What a Greasy Strand Beside an Arginine Asks of a Small Helical Binder

How do you grip a surface that is oily in the middle, positively charged at one edge, and lined with exposed backbone that wants hydrogen bonds? That is the problem posed by this site on the putative Nudix hydrolase NudL from the Asgard group, whose sequence here may be only one domain of the protein. The binder is a 65-residue miniprotein made of helices. Every structure and every verdict on binding below comes from computation, not from an experiment.

Target sequence: MNLLANLGELLEPIDSSIEAPMNFRLAAVLVPIFYEEEKILFTKRTENLSHHQGQISFPGGRYDESDGNLVETALRETQEEVGIDRKFIHILGSLNPLFATSLHYVYPLVAFVSEDVKLKLNPAEVEETFFAKIDQLMLPENHLSGLFSNQEYMYYSVGKYKIWGLTHLILTDLLKRLKRK

Starting binder: SLKELEEKAKSPEELLKLLIEEIQELLSKSKPPEAQKRFAELSGALEEVVKVIRENPDKFPFLFQ

Folding the sequences together gives this model.
Amino acid sequence: MNLLANLGELLEPIDSSIEAPMNFRLAAVLVPIFYEEEKILFTKRTENLSHHQGQISFPGGRYDESDGNLVETALRETQEEVGIDRKFIHILGSLNPLFATSLHYVYPLVAFVSEDVKLKLNPAEVEETFFAKIDQLMLPENHLSGLFSNQEYMYYSVGKYKIWGLTHLILTDLLKRLKRK
Amino acid sequence: SLKELEEKAKSPEELLKLLIEEIQELLSKSKPPEAQKRFAELSGALEEVVKVIRENPDKFPFLFQ
Repeated sequence: MNLLANLGELLEPIDSSIEAPMNFRLAAVLVPIFYEEEKILFTKRTENLSHHQGQISFPGGRYDESDGNLVETALRETQEEVGIDRKFIHILGSLNPLFATSLHYVYPLVAFVSEDVKLKLNPAEVEETFFAKIDQLMLPENHLSGLFSNQEYMYYSVGKYKIWGLTHLILTDLLKRLKRK
Repeated sequence: SLKELEEKAKSPEELLKLLIEEIQELLSKSKPPEAQKRFAELSGALEEVVKVIRENPDKFPFLFQ
């Protein structure tokens, strides 16, 4: 059974009119699904002076006026960070936009990526990448809770990586839609 | 309920997080009348917090790195 069959019908249509409310700034991420192996690409951000060092995220970044729209933002950032040329990317639709504590309003775009891509990481932005099989992310034993500063949080466990925070929320939205089939 | 969030928050950064969480919850549901009033109140508070943070980047440096 093809887990990804009709995924586009489960997504929101691309909204070209999205604006960031409440003085947030627009950003976009790409949720890149390698459809033949049914796996998702994640990045580990390069360590720097930020509080987000080592955080797991999707490729993406802040909207630039030269982009013209958020699809272009997602495509530009994906090529810049992991070297995937836009000709290998087929945008299917979007998930719900969400607010980030980085003061961005983030628009997640879901795409199929052609199998024959070779990644070319930008070490200034991405330390490493990993893939996660969607059927593994759906297993209850891989969706766990932990404690940080006496607060419970949820995460997905993938080998040595923990997917939490904004990326967890985006991934959860996608997986809930896939489970509705 | 803004006062409840302000009392829970131990820092401006925590207040930002709590406001985001509550607003995202309200946006995910139907909008009954009391939810619309609460959304307007919390949206105003969130907008003000964001404005203060952006006007004072030296006081909130970790949000801009």

The target's oily patch is built from M22, F24, L98, F99 and L103, with R25 close by and the more polar H51 and Q151 towards the edges. The starting binder lays two helices over it. From helix 2, L16, I20 and I23 cover F24, F99, T101 and L103, while Q24 hydrogen-bonds to the backbone of F99. From helix 3, S43, L46 and E47 meet M22, V50 reaches N23, F24 and L103, and R54 sits at the charged edge.

Step 1. The binder's R54, on helix 3, hydrogen-bonds to the target backbone at N23 and L103, and lies against L103 and R25, a residue of its own charge. Does R54Y render the binder less effective at binding the target? Result: No, it is predicted to be more effective, and the swap joins the current lead. Y54 keeps the hydrogen bond to the N23 backbone and rests on N23 and L103, though V50 loses its touch on L103. The likely gain is that two positive charges no longer face each other.

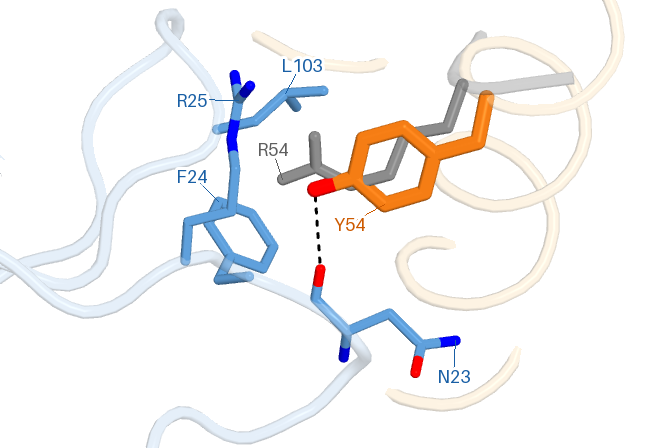
R54Y, with the old side chain in gray, the new one in orange and the target's N23, F24, R25 and L103 in blue. Only one of the repeated predictions is pictured each time, with dashes for its possible hydrogen bonds; the text goes by what most predictions agree on, which may be fewer bonds.

Step 2. E47, also on helix 3, sits against the target's M22. Evaluate E47F: better binder, worse binder, or equivalent? Result: Worse binder by a wide margin, according to the model, so the current lead stands. The prediction no longer places the binder reliably, which leaves no new contacts to read. Perhaps a large aromatic ring is simply too bulky here.

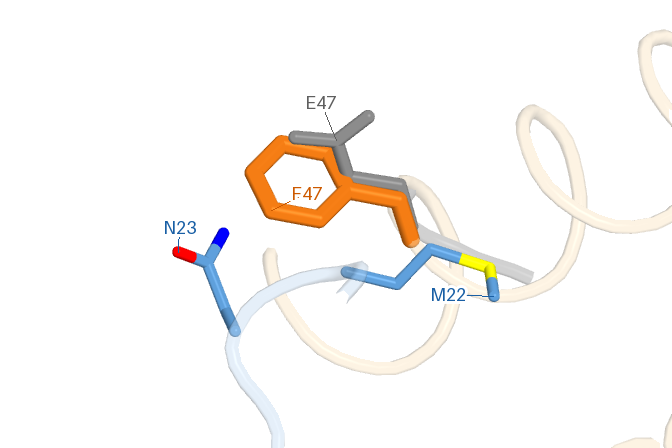
E47F laid onto the earlier design's pose, with the target's M22 and N23.

Step 3. On helix 2, Q24 touches the target's L98 and F99 and hydrogen-bonds to the F99 backbone. Is Q24N something I'd regret ordering, binding-wise? Result: No, it is predicted to improve binding, and N24 enters the current lead. The shorter side chain keeps the hydrogen bond and both neighbors, and adds L169. Nearby, L27 gains F99, while L16 loses T101 and V50 loses N23. A plausible reading is that the smaller amide fits more snugly while staying polar.

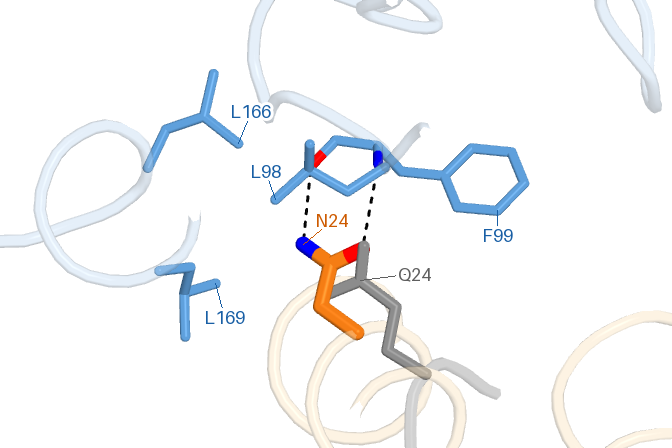
Q24N beside the target's L98, F99, L166 and L169.

Step 4. Three swaps arrive together: L5I on helix 1 and R38Y on helix 3, both at positions without steady target contact, and F62E in the C-terminal loop, where F62 only grazes S50 and H51. If L5I/R38Y/F62E were the only difference from the running best, would binding remain the same? Result: No, it would be expected to increase, and all three are carried forward. The binder's backbone at E62 now hydrogen-bonds to H51, while I5 and Y38 still touch nothing on the target. That new bond may help, but the set cannot show which swap matters.

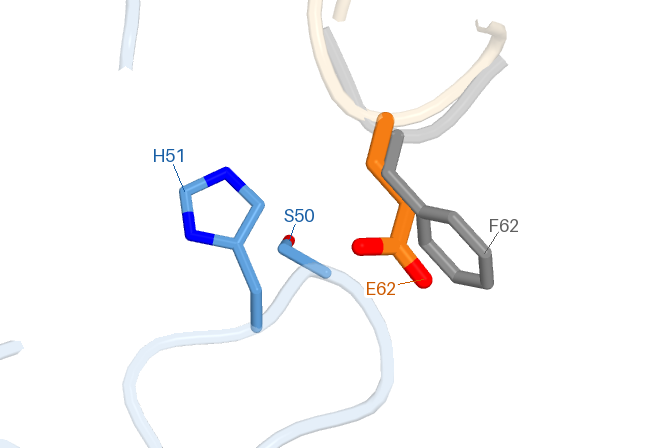
F62E near the target's S50 and H51.

Step 5. L18 on helix 2 lightly meets the target's Q151, L46 on helix 3 covers M22 and F24, and Q65 at the C-terminus touches S50 and H51. Verdict on L18F/L46V/Q65L? Result: Neutral, by prediction, so the current lead is unchanged. F18 makes fuller contact with Q151, V46 keeps both of its partners, and L65 retains only a faint touch on H51. Small gains and losses may cancel.

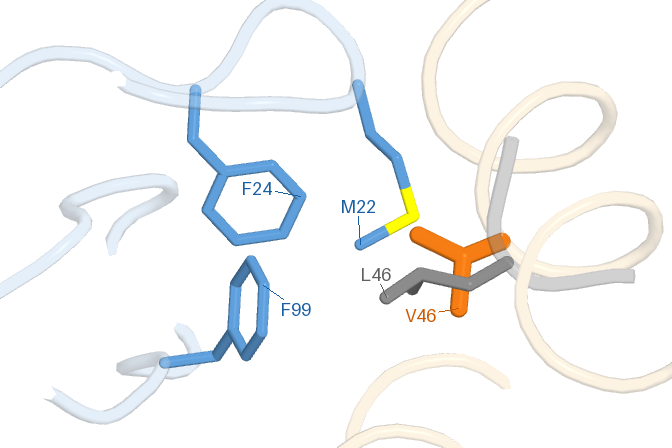
L46V against the target's M22, F24 and F99.

Step 6. I23 lies on the target's F99; Y54 holds N23 and L103; E62 hydrogen-bonds to H51 through its backbone; Q65 touches S50 and H51. Does I23W/Y54S/E62N/Q65L render the binder less effective at binding the target? Result: Yes, far less effective, the model predicts, and the current lead stays. No trustworthy placement comes out, so the new contacts are unknown. Replacing the tyrosine with a small serine would give up aromatic surface, but the four swaps cannot be told apart.

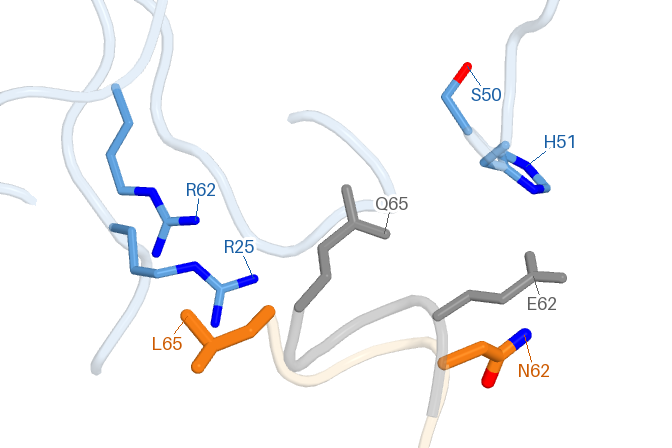
Q65L and E62N near the target's R25, S50, H51 and R62.

Step 7. E25S and S28A on helix 2 and Q36R on helix 3 alter residues with no steady target contact, while Y54R alters the one holding N23 and L103. Evaluate E25S/S28A/Q36R/Y54R: better binder, worse binder, or equivalent? Result: Worse binder, in the model's estimate; none of the four is kept. R54 still hydrogen-bonds to the N23 backbone but no longer rests on L103, and it again sits near the like-charged R25. The binder's L63 also loses its backbone hydrogen bond to R25 and its contacts with S102 and L103. Charge repulsion is a likely contributor, though three other swaps came along.

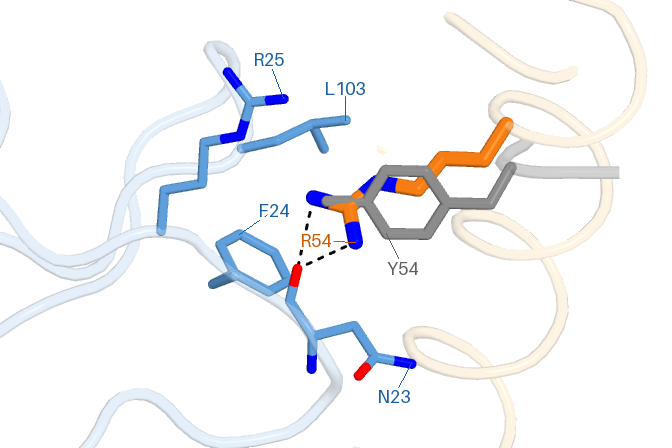
Y54R beside the target's N23, F24, R25 and L103.

Step 8. L46 covers M22 and F24, E62 bonds to H51 through its backbone, and L63 in the same loop has a backbone hydrogen bond to R25 and rests on S102 and L103. Is L46M/E62F/L63I something I'd regret ordering, binding-wise? Result: Not really; binding is predicted to be unchanged, and the current lead remains. M46 adds F99, F62 keeps the backbone bond and rests on H51, and I63 keeps R25 and L103 but drops S102. Swapping one oily side chain for another at 46 and 63 probably preserves most of the character of the surface.

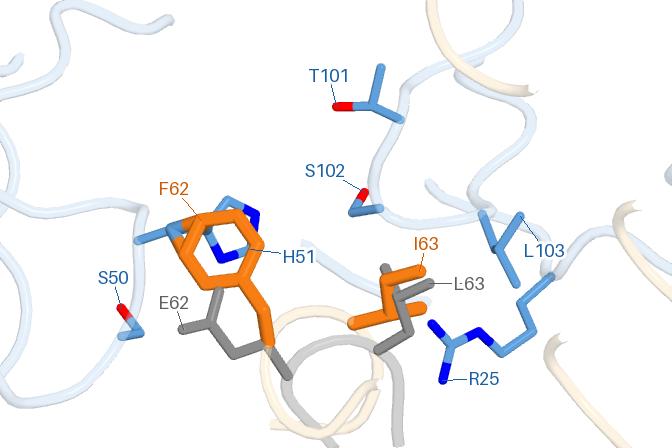
L63I and E62F near the target's R25, S50, H51, T101, S102 and L103.

Step 9. I53, on helix 3, just reaches the target's L103. If I53L were the only difference from the running best, would binding remain the same? Result: Yes, it would be expected to remain the same, so I53 stays in the current lead. L53 makes firmer contact with L103, and the binder's F64 now reaches it too. The two side chains are equally oily and nearly equal in size, which may be why the extra contact changes little.

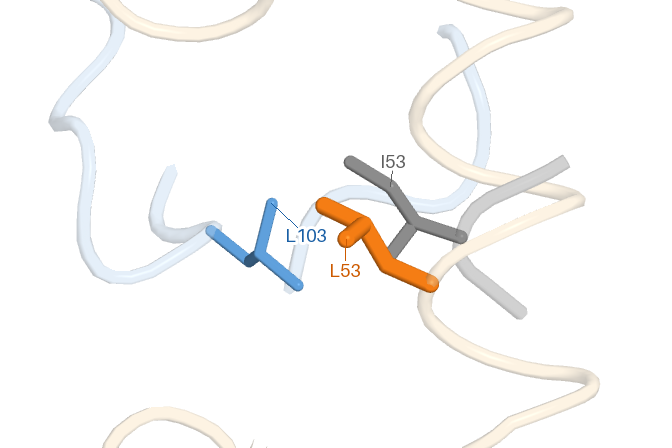
I53L beside the target's L103.

Step 10. Q65, the binder's last residue, touches the target's S50 and H51. Verdict on Q65V? Result: Neutral, as predicted, and the current lead keeps Q65. V65 holds only a slight touch on H51. Losing contact without a penalty suggests that this end of the chain contributes little.

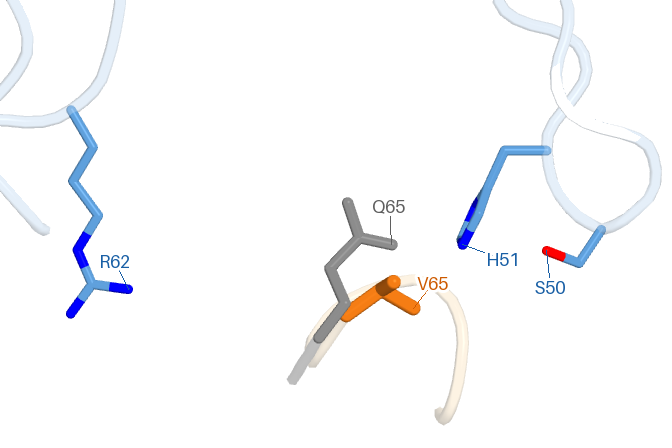
Q65V near the target's S50, H51 and R62.

Step 11. On helix 2, K17 rests on T101 and hydrogen-bonds to Q151, which L18 also grazes. On helix 3, E47 touches M22, and in the loop E62 has its backbone bond to H51. Does K17Q/L18Q/E47P/E62Q render the binder less effective at binding the target? Result: Yes, much less effective by prediction; the current lead is untouched. Q17 keeps T101 but not the hydrogen bond, Q18 and Q62 have no steady contact, and P47 still meets M22. Proline generally disrupts helices, a likely part of the damage, but the set does not isolate it.

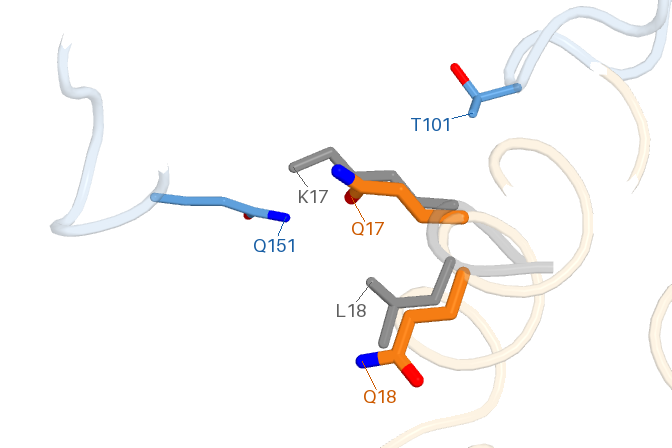
K17Q and L18Q near the target's T101 and Q151.

Step 12. K17 holds T101 and Q151, Y54 holds N23 and L103, L63 holds R25, S102 and L103, and Q65 touches S50 and H51. Evaluate K17Y/Y54E/L63H/Q65M: better binder, worse binder, or equivalent? Result: Worse binder, the prediction says, and the current lead carries on. Y17 keeps only T101, H63 touches only T101, and E54 and M65 have no steady contact. The broad loss of contacts fits the result, with no single swap to blame.

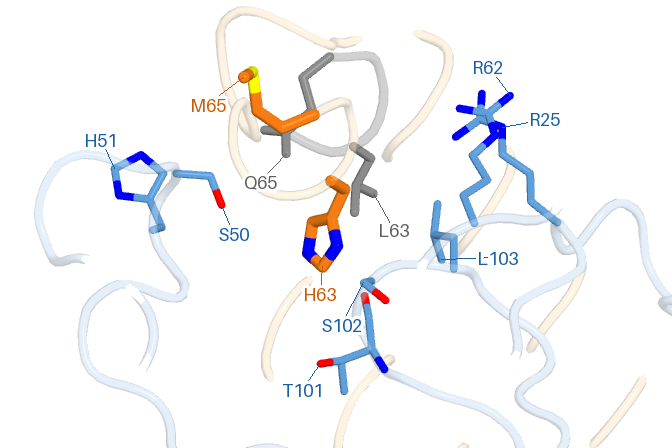
L63H and Q65M near the target's R25, S50, H51, R62, T101, S102 and L103.

Step 13. I23 lies on F99, S43 on M22, and L46 on M22 and F24, while E62 bonds to H51 through its backbone. Is I23M/S43N/L46H/E62Q something I'd regret ordering, binding-wise? Result: Probably; binding is predicted to get far worse, so the current lead holds. The model finds no pose it can stand behind, and the contacts cannot be compared. Histidine is more polar than leucine and may suit the oily M22 and F24 poorly, though that remains untested on its own.

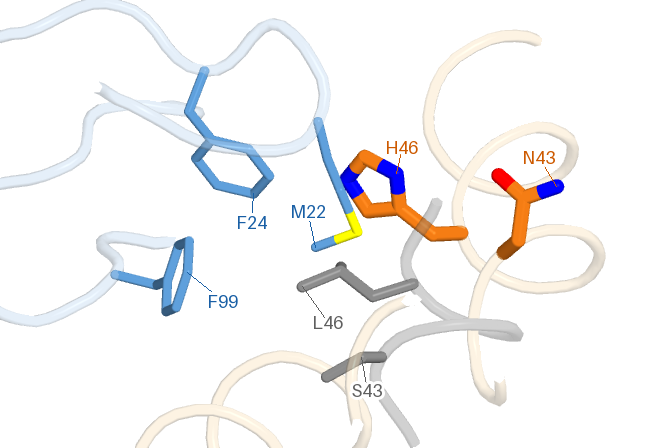
L46H and S43N near the target's M22, F24 and F99.

Step 14. K8, on helix 1, comes within light reach of the target's Q151. If K8L were the only difference from the running best, would binding remain the same? Result: Yes, the same binding is expected, and K8 stays in the current lead. L8 has no steady target contact. So faint a touch was probably worth little.

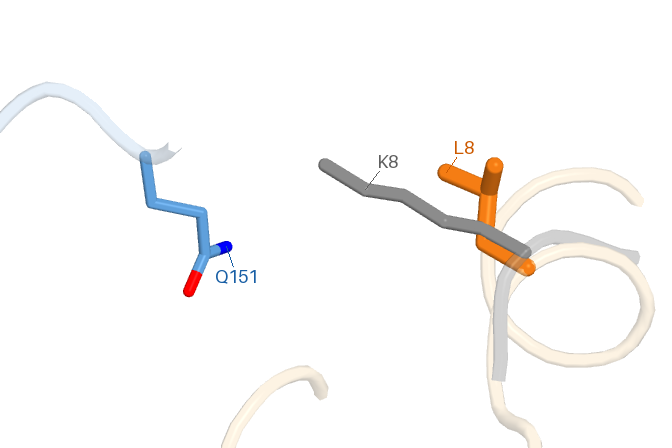
K8L near the target's Q151.

Step 15. P12I, E14D and S28A on helix 2 and S30G in the loop after it all change residues that have no steady target contact. Verdict on P12I/E14D/S28A/S30G? Result: Beneficial, by prediction, and all four join the current lead. None of the new residues touches the target either, and N24 even loses its contact with L98. The contacts do not explain this gain.

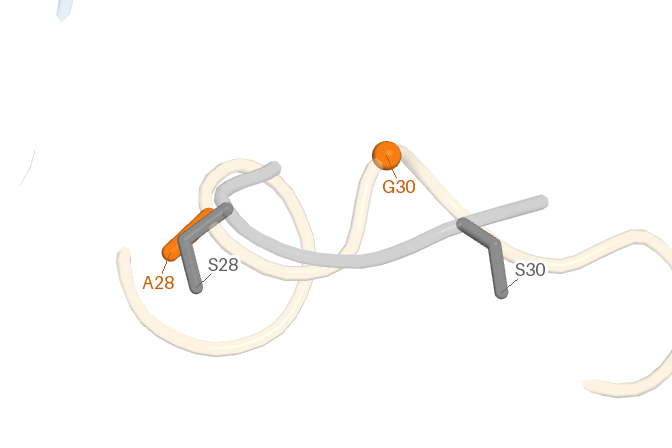
S28A and S30G, with no target residue close enough to be drawn.

Step 16. K8 now has no steady contact; L46 covers M22 and F24; Y54 holds N23 and L103; L63 holds R25, S102 and L103. Does K8V/L46F/Y54R/L63N render the binder less effective at binding the target? Result: Yes, far less effective in the model's view, and the current lead stays as it is. The binder has no reliable predicted placement. Returning an arginine to the neighborhood of R25 may hurt, but the other swaps are just as open to suspicion.

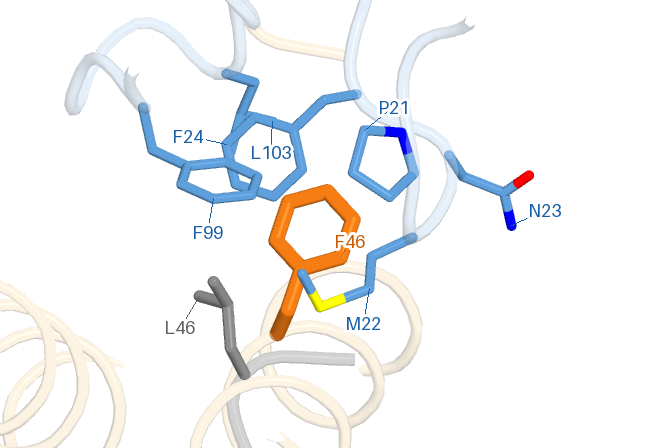
L46F laid onto the earlier design's pose, with the target's P21, M22, N23, F24, F99 and L103.

The best design is therefore the lead from step 15, which carries R54Y, Q24N, L5I/R38Y/F62E and P12I/E14D/S28A/S30G. It is predicted to bind far better than the starting binder.

Final binder: SLKEIEEKAKSIEDLLKLLIEEINELLAKGKPPEAQKYFAELSGALEEVVKVIYENPDKFPELFQ

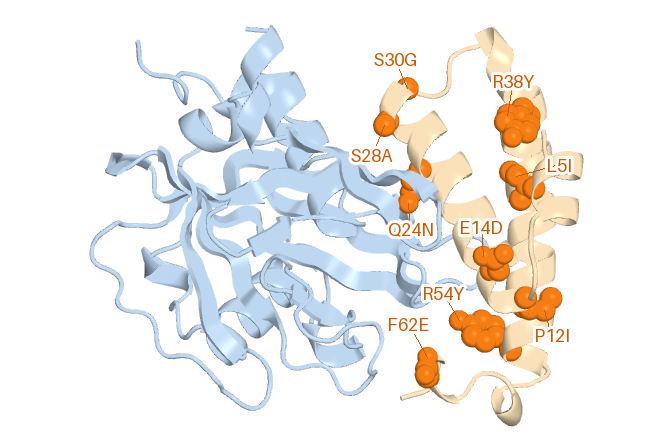
The whole final complex, target in pale blue and binder in pale orange, with the side chains that differ from the start as orange spheres.

What does this target want from a binder? The predictions favor an oily core: L16, I20, I23 and L27 from helix 2 over F24, F99, T101 and L103, and L46 and V50 from helix 3 over M22 and F24. At 46, valine and methionine appear in sets that hold steady, while histidine and phenylalanine appear only in sets that fail badly. At 53, isoleucine and leucine serve equally well.

Around that core, a few positions want something more specific. Position 24 favors a short polar amide that bonds to the F99 backbone. Position 54 favors tyrosine, which bonds to the N23 backbone and rests on L103; arginine near R25 looks unwise, and serine and glutamate appear only in losing sets. Position 47 favors the original glutamate, since phenylalanine alone is very costly and proline appears in a set that fails. K17 is worth keeping for its bond to Q151, and an oily residue at 63 for its place by L103, though both lessons rest on grouped swaps.

The edges are more forgiving: single swaps at 8 and 65 change little. Residues away from the target deserve attention too, because one set of them improves the prediction for reasons the contacts do not reveal.